User: My starting design is a nanobody against the Alicyclobacillus cell fate regulator YlbF. How does it sit?

Target: MNSPKPVDMVELLSLTEELADAILESDEVKAYQEAEAKLQNNPKARKLLQQFQDLTEQIAELQARGVPAIHMANMLKTLESVKQELDSEPEAVLLQKSAENVENLLEQIGKQMARPLTEPYTFKKD

Nanobody: QVQLVESGGGLVQAGDSLRLACAASGIILSPYPVGWFRQAPGKEREYIARIANFGDKTYYADSVKGRYTISRDNAKNTAYLQMNSLKPEDTANYYCAASNGVFYGRGASSYNYWGQGTQVTVSS

The predicted pose of the binder on its target:
């Protein structure tokens, strides 16, 4: 029966920084950063994205505070309209797709970190 | 109080169809993506499908692509999972989930609200 070894916090923090750096250098994160830059160079798409994010945050705050749905009906209609316009912008479509790819990468990394430590490591090549 | 309640599960034969519903109360579901997950006994929770906020795009895990269809009816504050050509391997407890974020993925960690689950059992 194996006992777990104590965690070396200095080593853990160093490995965590190395992982974060590797994530930032990934093709997925670089593609996301390029998509964001392209969107920032399209003023219409940039304003639509900002509107979308602001409305989404406002709706989430109101729902968390228990505000009844009827008081948010106009905000929801506006949000849907903004989403439809945003989905017509190629730079916004690219940004959403690249963001999904980053999320998938982070999910795969999270599954690896949650694997039981008592099982043998299995390396899988792409 | 936010609630997601799954319904429509049951015992069916291989090859049958089932339609699951996920009714939301305490939140307006339309601005949020919805996902379906399943968990068989002794296994990890498995991503099945997700649908975008407001309903314009859908995504599926390879294991169910072509057999399952996710949809939503925002007026009824409800999402659906149509399951066709069911196999014994589809036997599981099925959960719906909603994300409160702008982005949504295949991982359970992307979802903040969860239903209690509805059991689907497929016999051969």
């Amino acid at each position: 029966m194996n006992s777990p070894k104590p965690v070396d916090m200095v080593e853990l923090l160093s490995l965590t920084e190395e992982l974060a750096d590797a994530i930032l250098e990934s093709d997925e994160v670089k593609a996301y950063q390029e998509a964001e830059a392209k969107l920032q160079n399209n003023p219409k798409a940039r304003k639509l994205l900002q509107q979308f994010q602001d409305l989404t945050e406002q709706i989430a705050e109101l729902q968390a505070r228990g505000v009844p749905a009827i008081h948010m009906a106009n905000m929801l209609k506006t949000l849907e309209s903004v989403k439809q316009e945003l989905d017509s912008e190629p730079e916004a479509v690219l940004l959403q797709k690249s963001a999904e790819n980053v999320e998938n990468l982070l999910e795969q990394i999270g599954k690896q970190m949650a694997r039981p430590l008592t099982e043998p490591y299995t390396f899988k090549k792409d | 109080q936010v609630q997601l309640v799954e319904s429509g599960g049951g015992l069916v034969q291989a090859g049958d169809s089932l339609r699951l519903a996920c009714a939301a109360s305490g939140i307006i579901l339309s601005p949020y993506p919805v996902g379906w997950f399943r968990q068989a006994p002794g296994k990890e929770r498995e991503y099945i499908a997700r649908i975008a906020n407001f309903g314009d795009k859908t995504y599926y895990a390879d294991s169910v692509k072509g057999r399952y269809t996710i949809s939503r009816d925002n007026a009824k504050n409800t999402a659906y999972l149509q399951m066709n050509s069911l196999k014994p391997e589809d036997t599981a407890n099925y959960y719906c989930a909603a994300s409160n974020g702008v982005f949504y993925g295949r991982g359970a960690s992307s979802y903040n609200y969860w239903g209690q689950g509805t059991q689907v059992t497929v016999s051969s």

Reply: All three binding loops lie against the target's helices. With each chain numbered sequentially, CDR1's I28 rests on target A69, M72 and L76, and CDR2's F54 on target L79, E80 and K83. In CDR3, V102 meets target F52 and T56, F103 meets target Q96 and A99, and the following stretch hydrogen-bonds to target E103 and N104. All structures and effects discussed here are a model's predictions, plausible but untested.

User: What do R106K and G107L do together?

Reply: They are predicted to strengthen binding. K106 keeps arginine's hydrogen bond to target N104, adding a backbone hydrogen bond to target E103 and a salt bridge to target E107. L107 lies against target E103, whereas glycine makes hardly any contact. Both plausibly suit this acidic patch, one through charge and one through packing, but their contributions cannot be separated. This candidate becomes the working design.

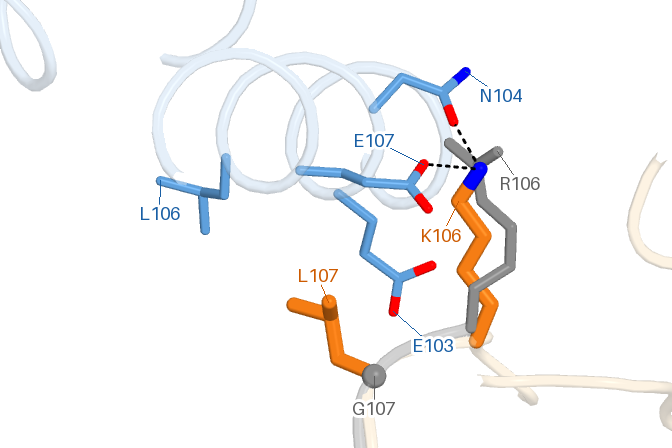
R106K and G107L are overlaid beside target E103, N104, L106 and E107, with old side chains gray, new ones orange and target residues blue. Only one of the repeated predictions is pictured each time, with dashes for its possible hydrogen bonds; the description keeps to bonds found in a majority of the models.

User: What about F54I in CDR2?

Reply: Predicted binding is reduced. Phenylalanine spans target L79, E80 and K83, while isoleucine meets E80 and Q84. The ring probably covers the leucine and the lysine's hydrocarbon stem better than a small branched side chain can. F54 stays.

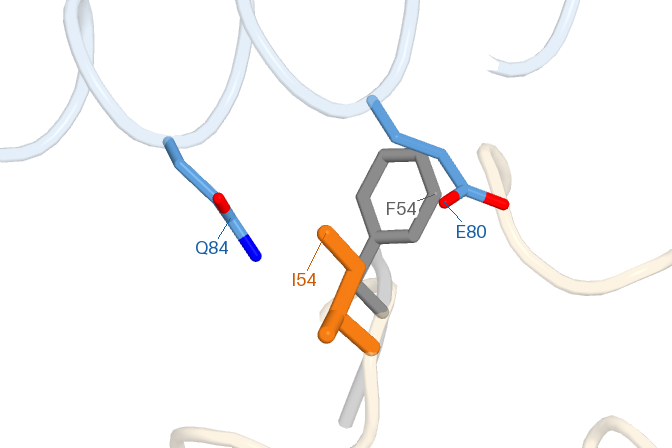
F54I is overlaid near target E80 and Q84.

User: And Y104R in CDR3?

Reply: It is computed to be unfavorable and is dropped. Arginine still touches target Q96, but loses the backbone hydrogen bond to it and brings a positive charge near target K83. Repulsion may account for the cost.

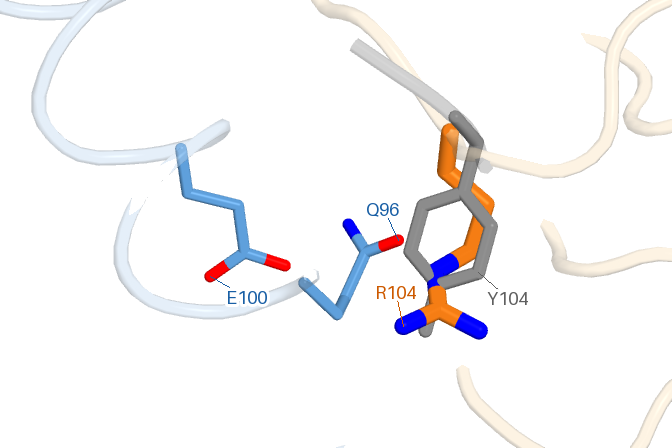
Y104R is shown with target Q96 and E100.

User: How does Y104S fare, with Y32L in CDR1?

Reply: This candidate is predicted to bind better, and both substitutions join the working design. Binder Y32 only grazes target T56 beforehand, and Y104 contacts target Q96; neither replacement has a lasting contact. The contacts do not explain the gain, though they suggest that both tyrosines are dispensable.

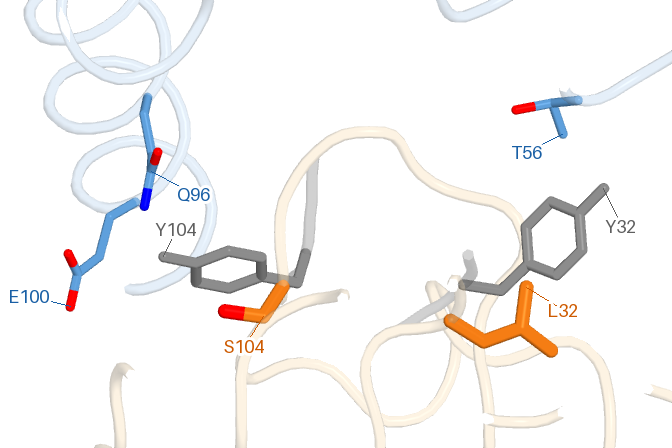
Y104S and Y32L are shown with target T56, Q96 and E100.

User: What happens with I28K and N53W?

Reply: Predicted binding is greatly reduced, so neither is kept. In the working design, I28 sits against target A69, M72 and L76, and CDR2's N53 against target K83. The candidate cannot be placed reliably. A charge on that hydrophobic patch is a likely problem, but tryptophan's bulk could also matter.

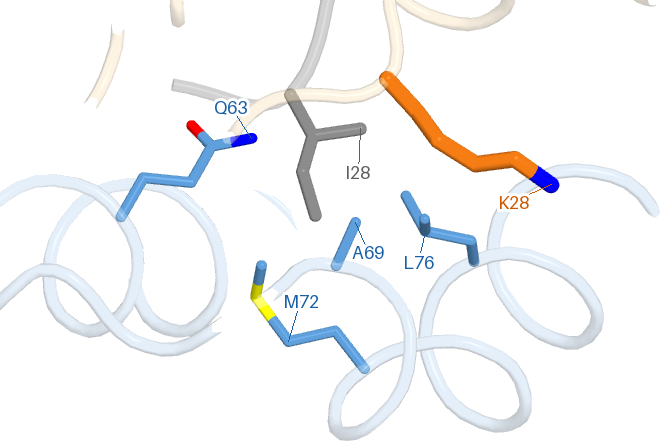
I28K is shown with target Q63, A69, M72 and L76.

User: And I27L with F54P?

Reply: The pair is predicted to bind far worse and is set aside. Either residue at CDR1 position 27 just brushes target Q63. Proline trades the ring's contacts with target L79, E80 and K83 for one with D87, and the nanobody shifts. Losing the ring while constraining the backbone may be responsible.

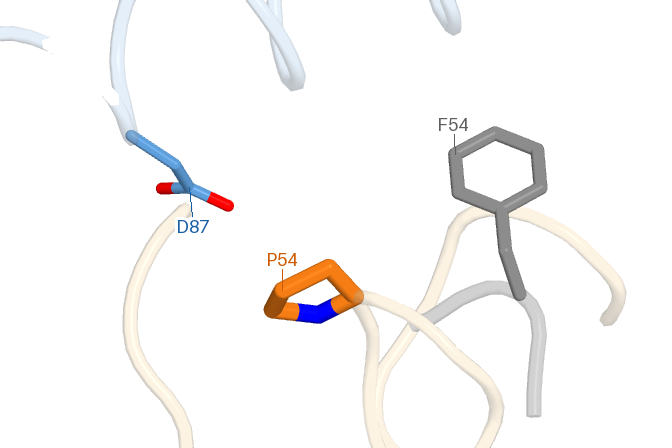
F54P is overlaid near target D87.

User: What does K106Y do?

Reply: It is predicted to weaken binding. Tyrosine lies against target E100 and E103, but the hydrogen bonds to target E103 and N104 disappear. A flexible, positive side chain seems better suited to these acidic surroundings, and K106 remains.

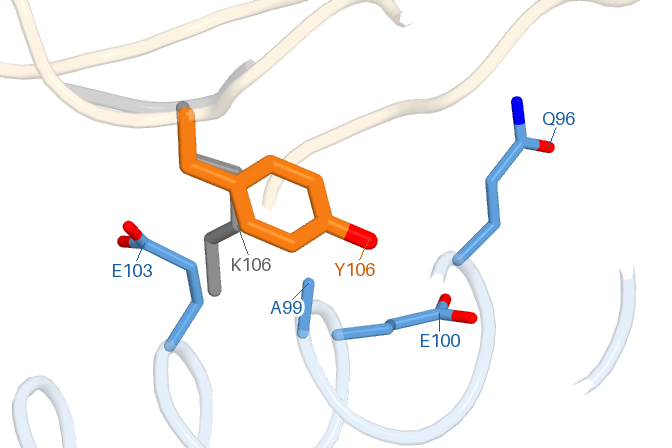
K106Y is overlaid near target Q96, A99, E100 and E103.

User: How about F103W in CDR3?

Reply: Predicted binding is improved. In the working design, phenylalanine contacts only target Q96. Tryptophan also reaches target L86, A92 and L95 and hydrogen-bonds to D87. Its larger ring apparently fills a hydrophobic recess while offering an NH donor that phenylalanine lacks. Binder N53 and V102 also gain interactions with target K83. W103 is carried forward.

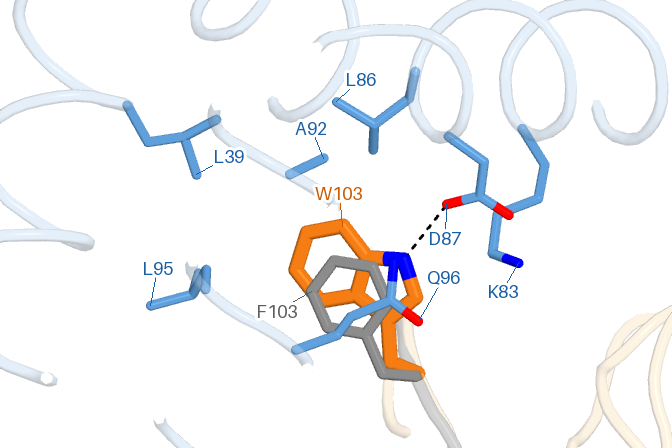
F103W is shown with target L39, K83, L86, D87, A92, L95 and Q96.

User: What about P31D with V102I?

Reply: This is computed to be highly unfavorable, and the working design stands. Binder P31 normally touches target L76, and V102 nestles against target L49, F52 and K83. No trustworthy arrangement emerges for the candidate. Aspartate may be costly beside a leucine, or isoleucine may crowd the valine's site.

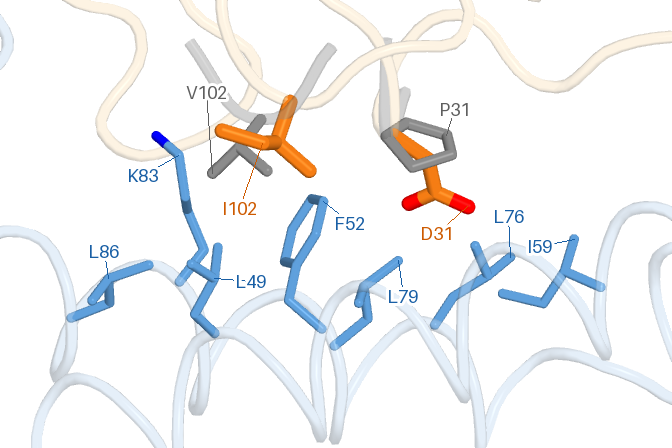
V102I and P31D are laid onto the earlier pose, with target L49, F52, I59, L76, L79, K83 and L86.

User: And F54G with V102P?

Reply: They are predicted to weaken binding sharply and are not kept. Proline preserves valine's contacts and adds target L86, while glycine gives up target L79 and E80. The missing ring is the more visible loss, although either substitution could change its loop's shape.

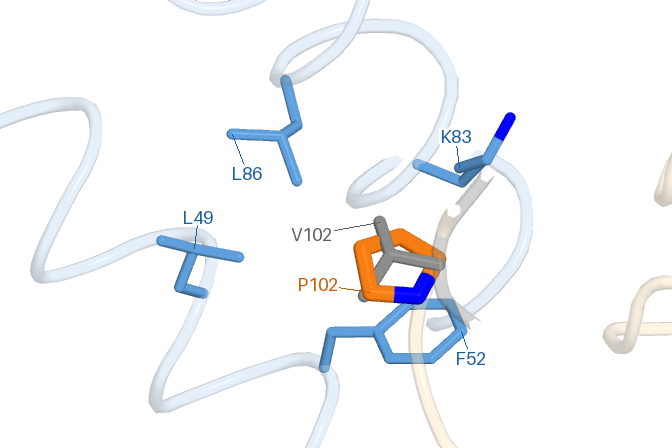
V102P is shown with target L49, F52, K83 and L86.

User: How do F54R and G105K fare?

Reply: This candidate is predicted to bind much worse and is dropped. Arginine touches target E80, K83 and Q84 but leaves L79. In CDR3, K105 settles against target E103, which glycine only skims, while binder K106 loses its packing there. Either lost hydrophobic contact or competition between the lysines could contribute.

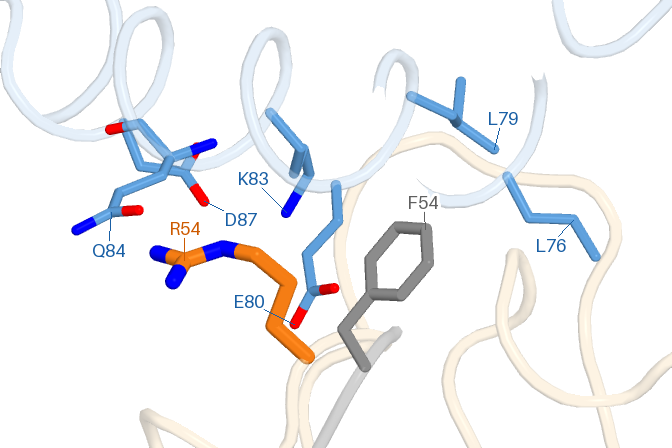
F54R is shown with target L76, L79, E80, K83, Q84 and D87.

User: What about F54L with L107F?

Reply: Predicted binding is reduced, so neither is adopted. L54 retains target L79 and E80 and adds K83, while F107 retains target E103 and adds L106. These contacts leave the decline unexplained; touching more residues need not mean fitting better.

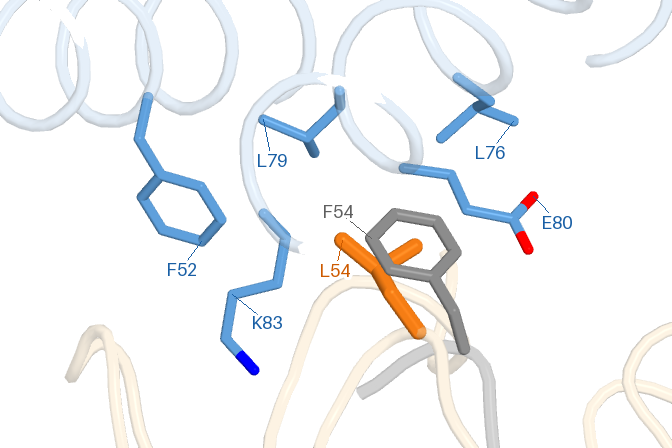
F54L is shown with target F52, L76, L79, E80 and K83.

User: And I28D with F54I?

Reply: The pair is computed to be strongly unfavorable and is discarded. It replaces the side chain covering target Q63, A69, M72 and L76 and the ring on target L79 and E80, leaving no dependable pose. F54I alone carries a smaller penalty in an earlier design, so a charge at binder position 28 probably adds to the damage.

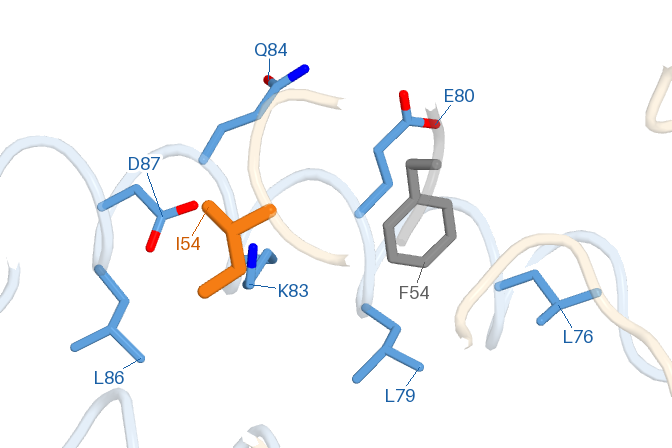
F54I is laid onto the earlier pose, with target L76, L79, E80, K83, Q84, L86 and D87.

User: What does P31W do in CDR1?

Reply: It is predicted to weaken binding greatly. Tryptophan keeps proline's contact with target L76 and adds T56, I59 and L79. However, binder I28 loses target Q63 and M72, and binder V102 loses target L49. The large ring seems to dislodge neighboring contacts, so P31 stays.

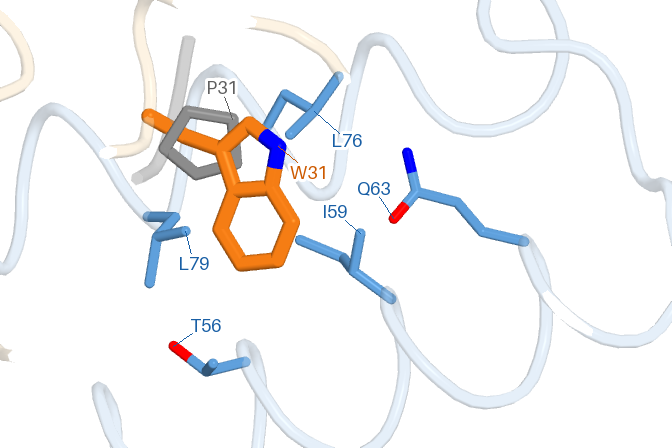
P31W is shown with target T56, I59, Q63, L76 and L79.

User: What about W103F with K106R?

Reply: This candidate is predicted to bind worse and is not kept. Phenylalanine holds on to target A92, L95 and Q96 but loses L86 and the hydrogen bond to D87. Arginine makes the same contacts as lysine, so the smaller ring is the likelier cause, consistent with the result for F103W alone.

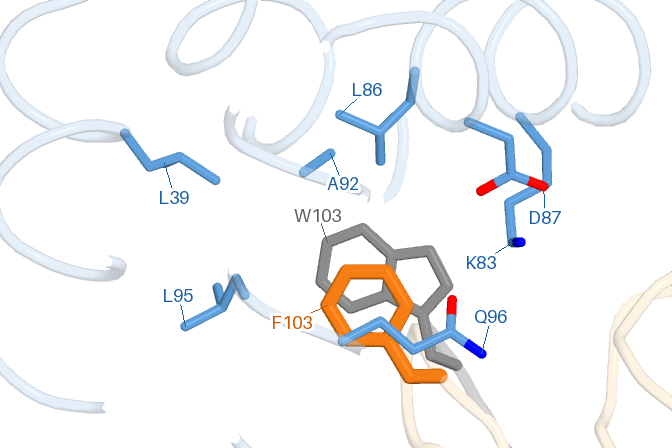
W103F is shown with target L39, K83, L86, D87, A92, L95 and Q96.

User: Which design is best overall?

Reply: The working design carrying Y32L, F103W, Y104S, R106K and G107L. It is predicted to bind far better than the start, with a confidently modelled interface.

Its sequence: QVQLVESGGGLVQAGDSLRLACAASGIILSPLPVGWFRQAPGKEREYIARIANFGDKTYYADSVKGRYTISRDNAKNTAYLQMNSLKPEDTANYYCAASNGVWSGKLASSYNYWGQGTQVTVSS

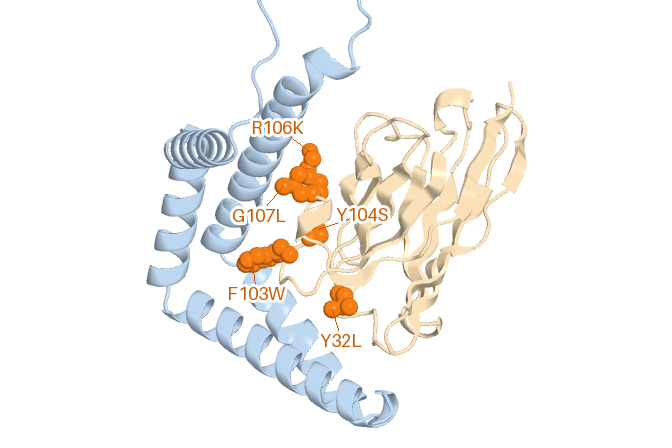
The whole complex shows the target in pale blue and the binder in pale orange, with side chains that differ from the start as orange spheres.

User: What does this target want from a binder?

Reply: The predictions favor well-fitted hydrophobic side chains along its helices: binder I28 on target A69, M72 and L76, a compact P31 on target L76, an aromatic F54 on target L79 and E80, and V102 on target L49 and F52. The clearest single gain is binder W103, which combines packing against target L86, A92 and L95 with a hydrogen bond to D87.

Among polar contacts, the favored design has binder N53 hydrogen-bonding to target K83, and a positive K106 facing target E103, N104 and E107, with binder L107 alongside. Binder positions 32 and 104 seem to need no steady contact.

The predictions argue against tryptophan at binder position 31, isoleucine at 54, arginine at 104 and tyrosine at 106. They also discourage charge at 28, aspartate at 31 and the other replacements tried for F54, though that evidence comes only from paired substitutions.